The target was nucleoside 2-deoxyribosyltransferase from unclassified Candidatus Saccharibacteria.

Target sequence: MKVIYLAGKNLDRANRVAKTLEDSGYSIPCNWYYNYKDDETNFGPEDEVQAVRSADVLVYLWESDQESARYEVGMAIALGKPVVVVHDNPKWFLQLPNVRAVSRDEDIIKALSEVG

Starting nanobody, numbered sequentially along the chain: QVQLQESGGGLVQPGGSLRLSCAASGFTLEVYDMSWVRQAPGEGREWVSYIKFNGDKTYYADSVKGRFTIARDNVKNTLYLLMDSLKSDDTAVYYCARQKMGRNPRDLDDPRTVWGQGTQVTVSS

Here is the predicted structure of the unmutated complex.
Amino acid sequence: MKVIYLAGKNLDRANRVAKTLEDSGYSIPCNWYYNYKDDETNFGPEDEVQAVRSADVLVYLWESDQESARYEVGMAIALGKPVVVVHDNPKWFLQLPNVRAVSRDEDIIKALSEVG
Amino acid sequence: QVQLQESGGGLVQPGGSLRLSCAASGFTLEVYDMSWVRQAPGEGREWVSYIKFNGDKTYYADSVKGRFTIARDNVKNTLYLLMDSLKSDDTAVYYCARQKMGRNPRDLDDPRTVWGQGTQVTVSS
């Protein structure tokens, strides 16, 4: 089963998309979007790079005011990994051949099936 | 579909050894943090050991450090707990657990954790 790295910012959106993807049998091991009380974390920047490297595909929940997600997408693109982005008007790097754009979050699963 | 199944428990004398196995199905074990947790009769759950998804770091509760070893075999999609120098206090049901990346090893209340069925370990003379 394919391993997904979910890149985004909006927690409610990420949680909804993650639940749908996991219910469909995808694995999302990195859980940054889960609103869980955690006074200690065992996850540093090296772990984040390795999490992107370990993924089969990156799903990018685009928003205009993101920062970390853009770095993660850049890593995935440079590694040659498939990217599925939810964006109505993708520009520049999001027009590269390994990037598949869809208009709505509910279109992600269909795009993922076509990538493989 | 996502499942964890422990095996390898049993009755052993104090000072003895056991090797627990946890077979994972429906997901790739290699990309998750994994842990062992035990529960003695009438007691709460006690964290035992934890291994990070990248395979570099392992963690142990003080009560088992130096006696237990956590390991994984990514080819077999299986987690192990090698238990040496067993004591009567180690008697418990042992569960393996799949953790999201980067969890605090001592934090047992994450609803996203996937639990195995458990295997009984009994250390008795």

Every structure and binding outcome here was predicted by computation rather than measured.

## Y32F and G102T

We first examined Y32F with G102T, and predicted binding was greatly diminished. The binder's Tyr32 had rested against target Ser27 and Pro29, while its Gly102 shared a backbone hydrogen bond with target Asn42. The mutant could not be placed reliably on the target, so neither swap could be singled out. The starting design remained the template, our best so far.

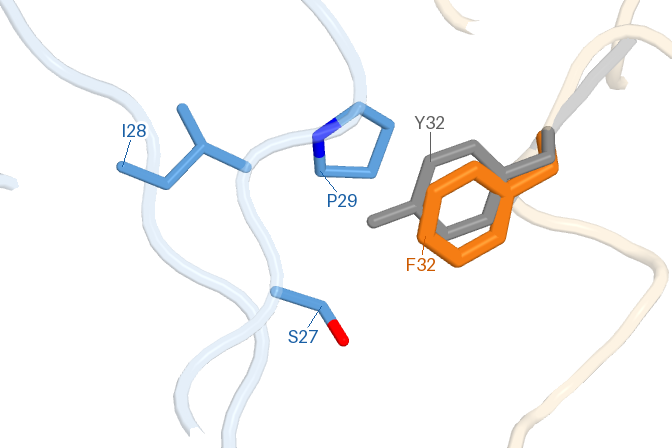
Y32F beside target Ser27, Ile28 and Pro29, with the old side chain gray, the new one orange and target residues blue. The close-ups each come from a single predicted structure, whose polar contacts are dashed; the description keeps to bonds found in a majority of the models.

## R103G

Once R103G was made, the binder was predicted to grip more tightly than the template. In CDR3, Arg103 had leaned on target Tyr36, whereas glycine only grazed target Asn42. Binder Phe53 gained contact with target Phe43, although binder Lys100 lost its salt bridge to target Glu22. Perhaps a more flexible loop settled differently, but the contacts gave no clear explanation. This mutant became the template.

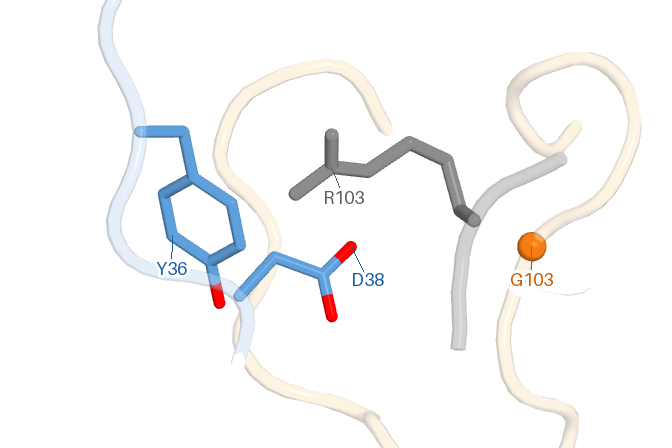
R103G with target Tyr36 and Asp38.

## N54L and K100Y

N54L with K100Y yielded a binder expected to grip more firmly. In CDR2, Asn54 had touched target Gln50, and leucine reached target Ser54 as well. In CDR3, Lys100 had merely brushed the surface, whereas tyrosine lay against target Pro29 and Asn31 and hydrogen-bonded to Glu22. Binder Met101 also regained a backbone hydrogen bond to target Pro29. Fuller packing at either site may have helped, and both swaps were carried forward.

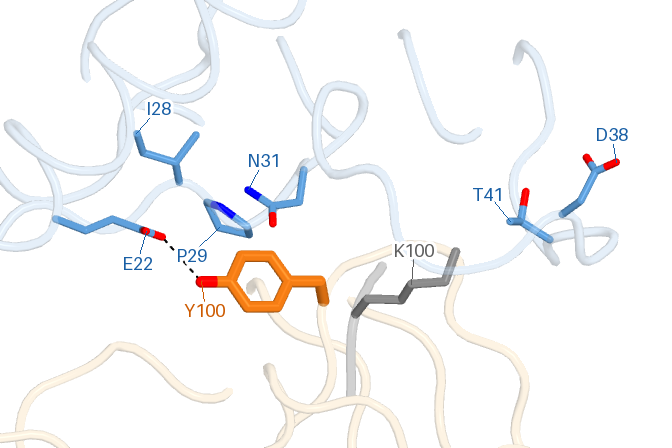
K100Y amid target residues including Glu22, Pro29 and Asn31.

## R112N

We checked R112N in silico, and it looked like a wash. The shorter CDR3 side chain gave up arginine's hydrogen bond to target Asn31 but stayed against target Tyr34, suggesting that the bond was dispensable. The template kept Arg112.

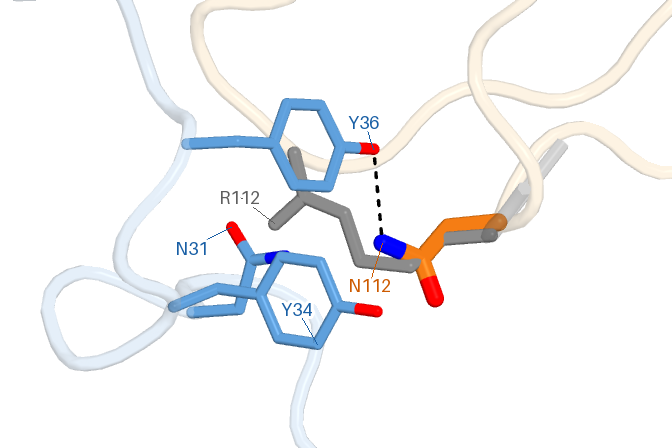
R112N with target Asn31, Tyr34 and Tyr36.

## D110M and R112W

Next we examined D110M with R112W, which diminished modelled binding. Binder Asp110 had held target Tyr36 through packing and a backbone hydrogen bond, while methionine found no lasting contact. Binder Trp112 still met target Tyr34 but lacked the bond to Asn31. Since binder Asp107 also let go of Tyr36, a looser hold on that ring was a plausible cause. Neither swap was kept.

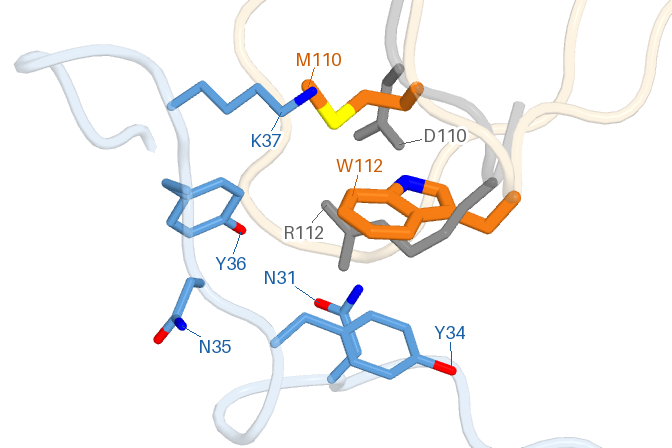
R112W and D110M near target Asn31, Tyr34 and Tyr36.

## V31I

With V31I in place, the computed grip was far looser than the template's. Both side chains sat against target Val3 and Pro29, but the CDR1 neighbor Tyr32 lost target Ser27. There may have been little room for an extra carbon, though so small a contact change hardly explained so large a drop. Valine stayed.

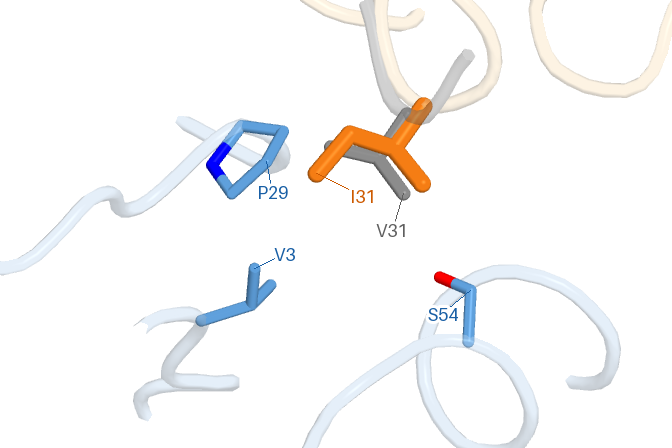
V31I with target Val3, Pro29 and Ser54.

## F53N, L54S and R112S

Combining F53N, L54S and R112S gave a binder predicted to hold much less firmly. Its Phe53 had nestled among target Phe43, Asp47, Gln50 and Ala51, whereas asparagine only skimmed Gln50 and Ser54. Serine at binder position 54 made no steady contact, and serine at 112 retained only target Tyr34. Stripping bulky hydrophobic groups from the target helix probably hurt, and the template stood.

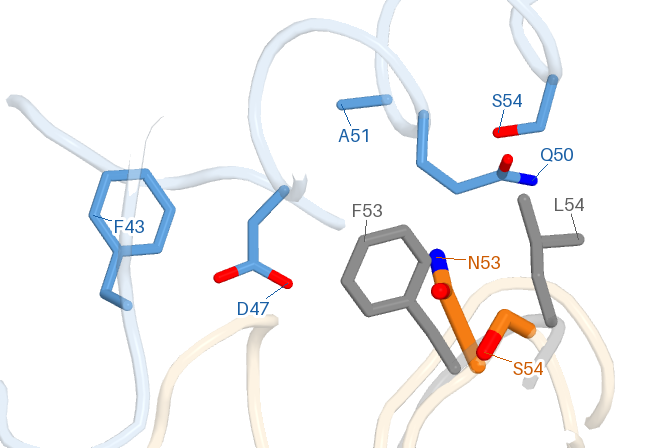
F53N and L54S facing target Phe43, Asp47, Gln50, Ala51 and Ser54.

## Y59R, G102E and D110I

Checked computationally, Y59R with G102E and D110I looked like a severe downgrade. In the template, Tyr59 had lightly touched target Asn42, Gly102 had bonded to that residue's backbone, and Asp110 had engaged target Tyr36. No trustworthy binding arrangement emerged, as with the earlier mutant carrying G102T. That cast suspicion on replacing Gly102, without isolating it. All three swaps were dropped.

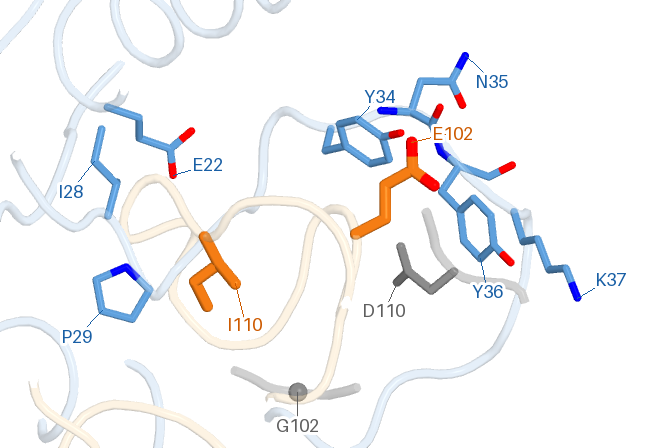
G102E and D110I laid onto the earlier design's pose, with target residues including Glu22, Pro29 and Tyr36.

## L54E

Here we examined L54E, and predicted binding fell sharply. Glutamate kept leucine's contacts with target Gln50 and Ser54 and even added a hydrogen bond to the serine. Elsewhere, however, binder Gly102 lost its backbone bond to target Asn42, and binder Tyr32 left target Ser27. The new bond may not have repaid the cost of drawing a charge out of water, beside a helix already bearing target Asp47. Leucine was retained.

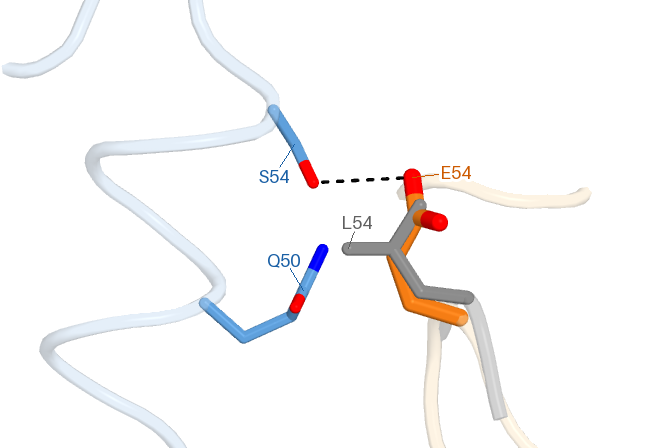
L54E with target Gln50 and Ser54.

## F53I and D110K

Once F53I and D110K were made, the binder was expected to grip far more loosely. Of the target residues around binder Phe53, isoleucine reached only Gln50. Binder Lys110 still touched target Tyr36, but without the backbone hydrogen bond. The nanobody shifted, and its Gly102 lost the bond to target Asn42. A branched side chain may have been a poor substitute for a broad ring, though the charge reversal could also have mattered. The template was unchanged.

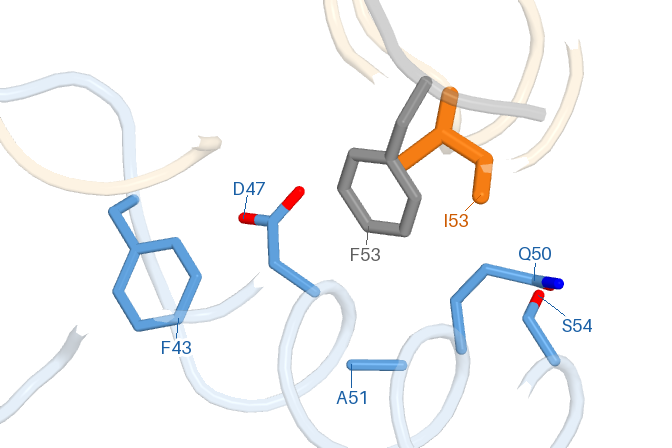
F53I with target Phe43, Asp47, Gln50, Ala51 and Ser54.

## G102P and R112L

G102P with R112L produced a binder that gripped less firmly in the model. Proline touched target Asn31, Tyr36 and Phe43 but lost glycine's backbone bond to Asn42, perhaps because its ring stiffens the loop and removes the amide hydrogen. Leucine kept target Tyr34 without arginine's bond to Asn31. The added packing apparently did not cover the losses, and we moved on without either swap.

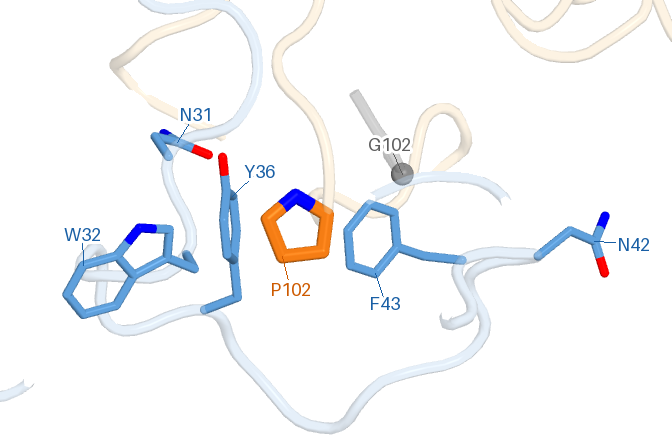
G102P among target Asn31, Trp32, Tyr36, Asn42 and Phe43.

## V31I, Y100F and M101L

In silico, V31I with Y100F and M101L looked like a major downgrade. Lacking the hydroxyl, binder Phe100 lost the hydrogen bond to target Glu22, and it also left Pro29. Binder Leu101 added a backbone bond to target Asn31 but no longer reached Ala51. Binder Ile31 kept valine's contacts, yet that swap had been very costly alone, so the other two could not be judged separately. None was adopted.

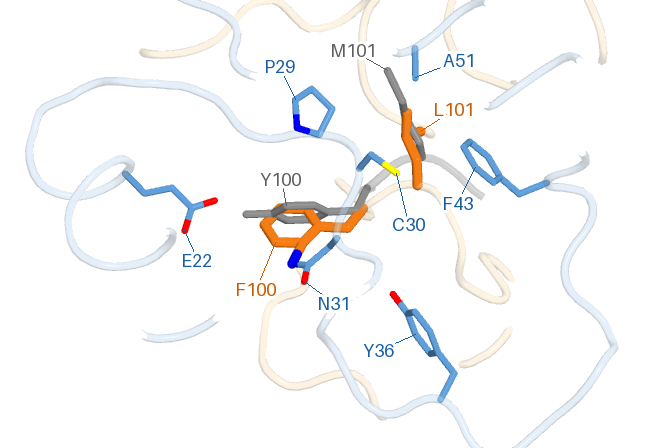
M101L and Y100F with target residues including Glu22, Pro29, Asn31 and Ala51.

## K52R, Y59H and D110W

We then examined K52R, Y59H and D110W, which greatly diminished computed binding. Arginine preserved lysine's salt bridge to target Asp47, histidine hydrogen-bonded to target Asn42, and tryptophan covered target Tyr34 and Tyr36. However, the backbone bonds from binder positions 102 and 110 to target Asn42 and Tyr36 disappeared. Bulkier side chains may have nudged CDR3 out of place. The template stayed as it was.

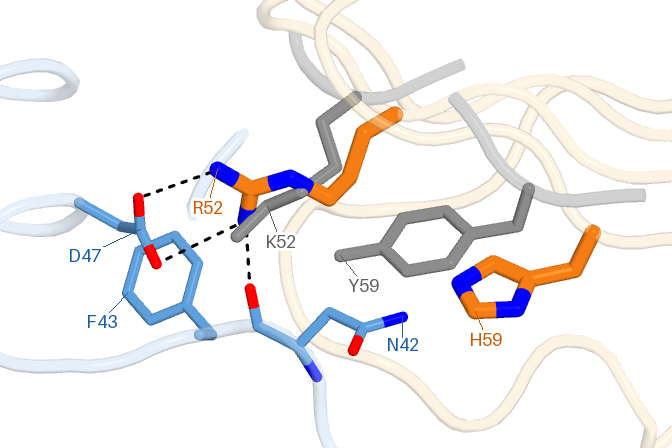
K52R and Y59H with target Asn42, Phe43 and Asp47.

## L29I, G103R and R112N

After L29I, G103R and R112N, the binder was predicted to grip more tightly than the template. Its position 29 made no stable target contact before or after. The restored Arg103 lay against target Tyr36, and binder Asn112 hydrogen-bonded to that tyrosine, while binder Asp107 released it.

R112N alone had been neutral, and removing Arg103 had earlier helped, so the effects seemed to depend on context. The two CDR3 residues may have cooperated around Tyr36, or L29I may have acted indirectly. All three entered the template.

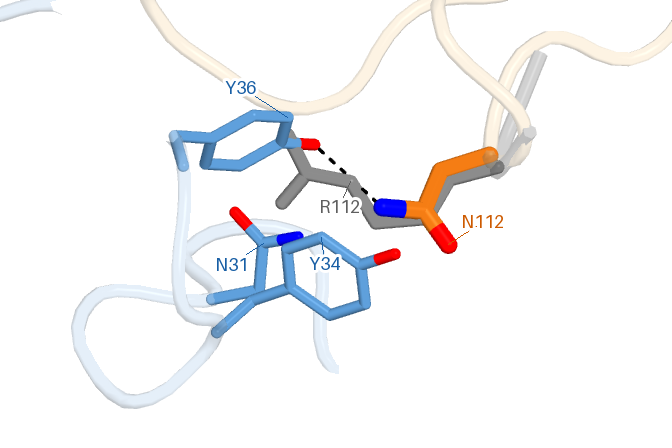
R112N beside target Asn31, Tyr34 and Tyr36.

## M101P

M101P yielded a binder with a far weaker predicted grip. Methionine had fitted among target Pro29, Cys30, Phe43 and Ala51 while sharing a backbone hydrogen bond with Pro29. Proline, short and unable to donate such a bond, kept only the packing against Pro29. The binder shifted, and its Tyr50 and Lys52 lost hydrogen bonds to target Asn42. Met101 thus appeared to be an anchor, and it stayed.

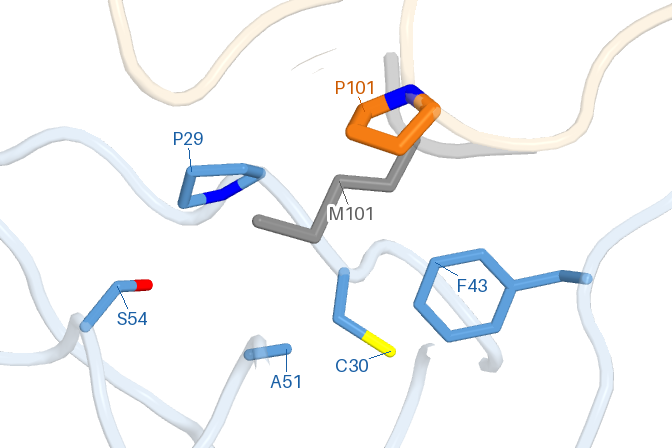
M101P with target Pro29, Cys30, Phe43, Ala51 and Ser54.

## What the predictions favored

The best design came from the L29I, G103R and R112N mutant and was predicted to bind far better than the start. It carried L29I, N54L, K100Y and R112N, with position 103 back at arginine.

Final sequence: QVQLQESGGGLVQPGGSLRLSCAASGFTIEVYDMSWVRQAPGEGREWVSYIKFLGDKTYYADSVKGRFTIARDNVKNTLYLLMDSLKSDDTAVYYCARQYMGRNPRDLDDPNTVWGQGTQVTVSS

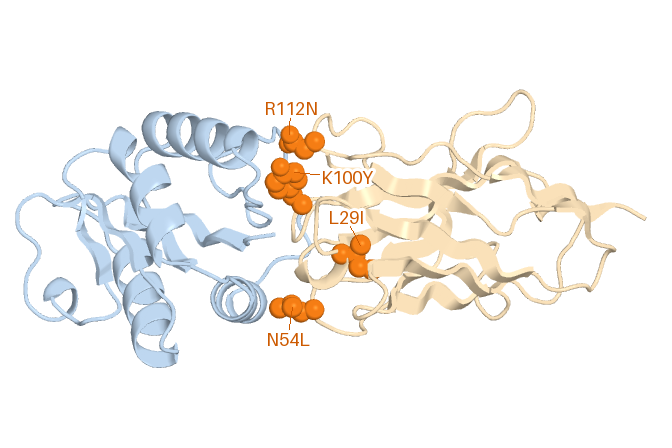
The final complex, with the target pale blue, the binder pale orange and side chains that differ from the start as orange spheres.

In the binder's CDR3, the predictions favored a tyrosine at 100 reaching target Glu22, a long, flexible methionine at 101 between target Pro29 and Phe43, and a glycine at 102 bonded to the backbone of target Asn42. Binder Arg103, Asp110 and Asn112 together suited target Tyr36, although 103 and 112 allowed alternatives.

Along the target helix, they favored binder Lys52 paired with target Asp47, an aromatic ring at 53 and an uncharged leucine at 54. In CDR1, valine was preferred to isoleucine at 31.

They argued directly against glutamate at binder position 54 and proline at 101 and, from combined swaps only, against replacing Phe53, Gly102 or Asp110. Overall, the predictions favored keeping the hydrophobic packing and the CDR3 backbone bonds to target Pro29 and Asn42 over adding contacts at their expense.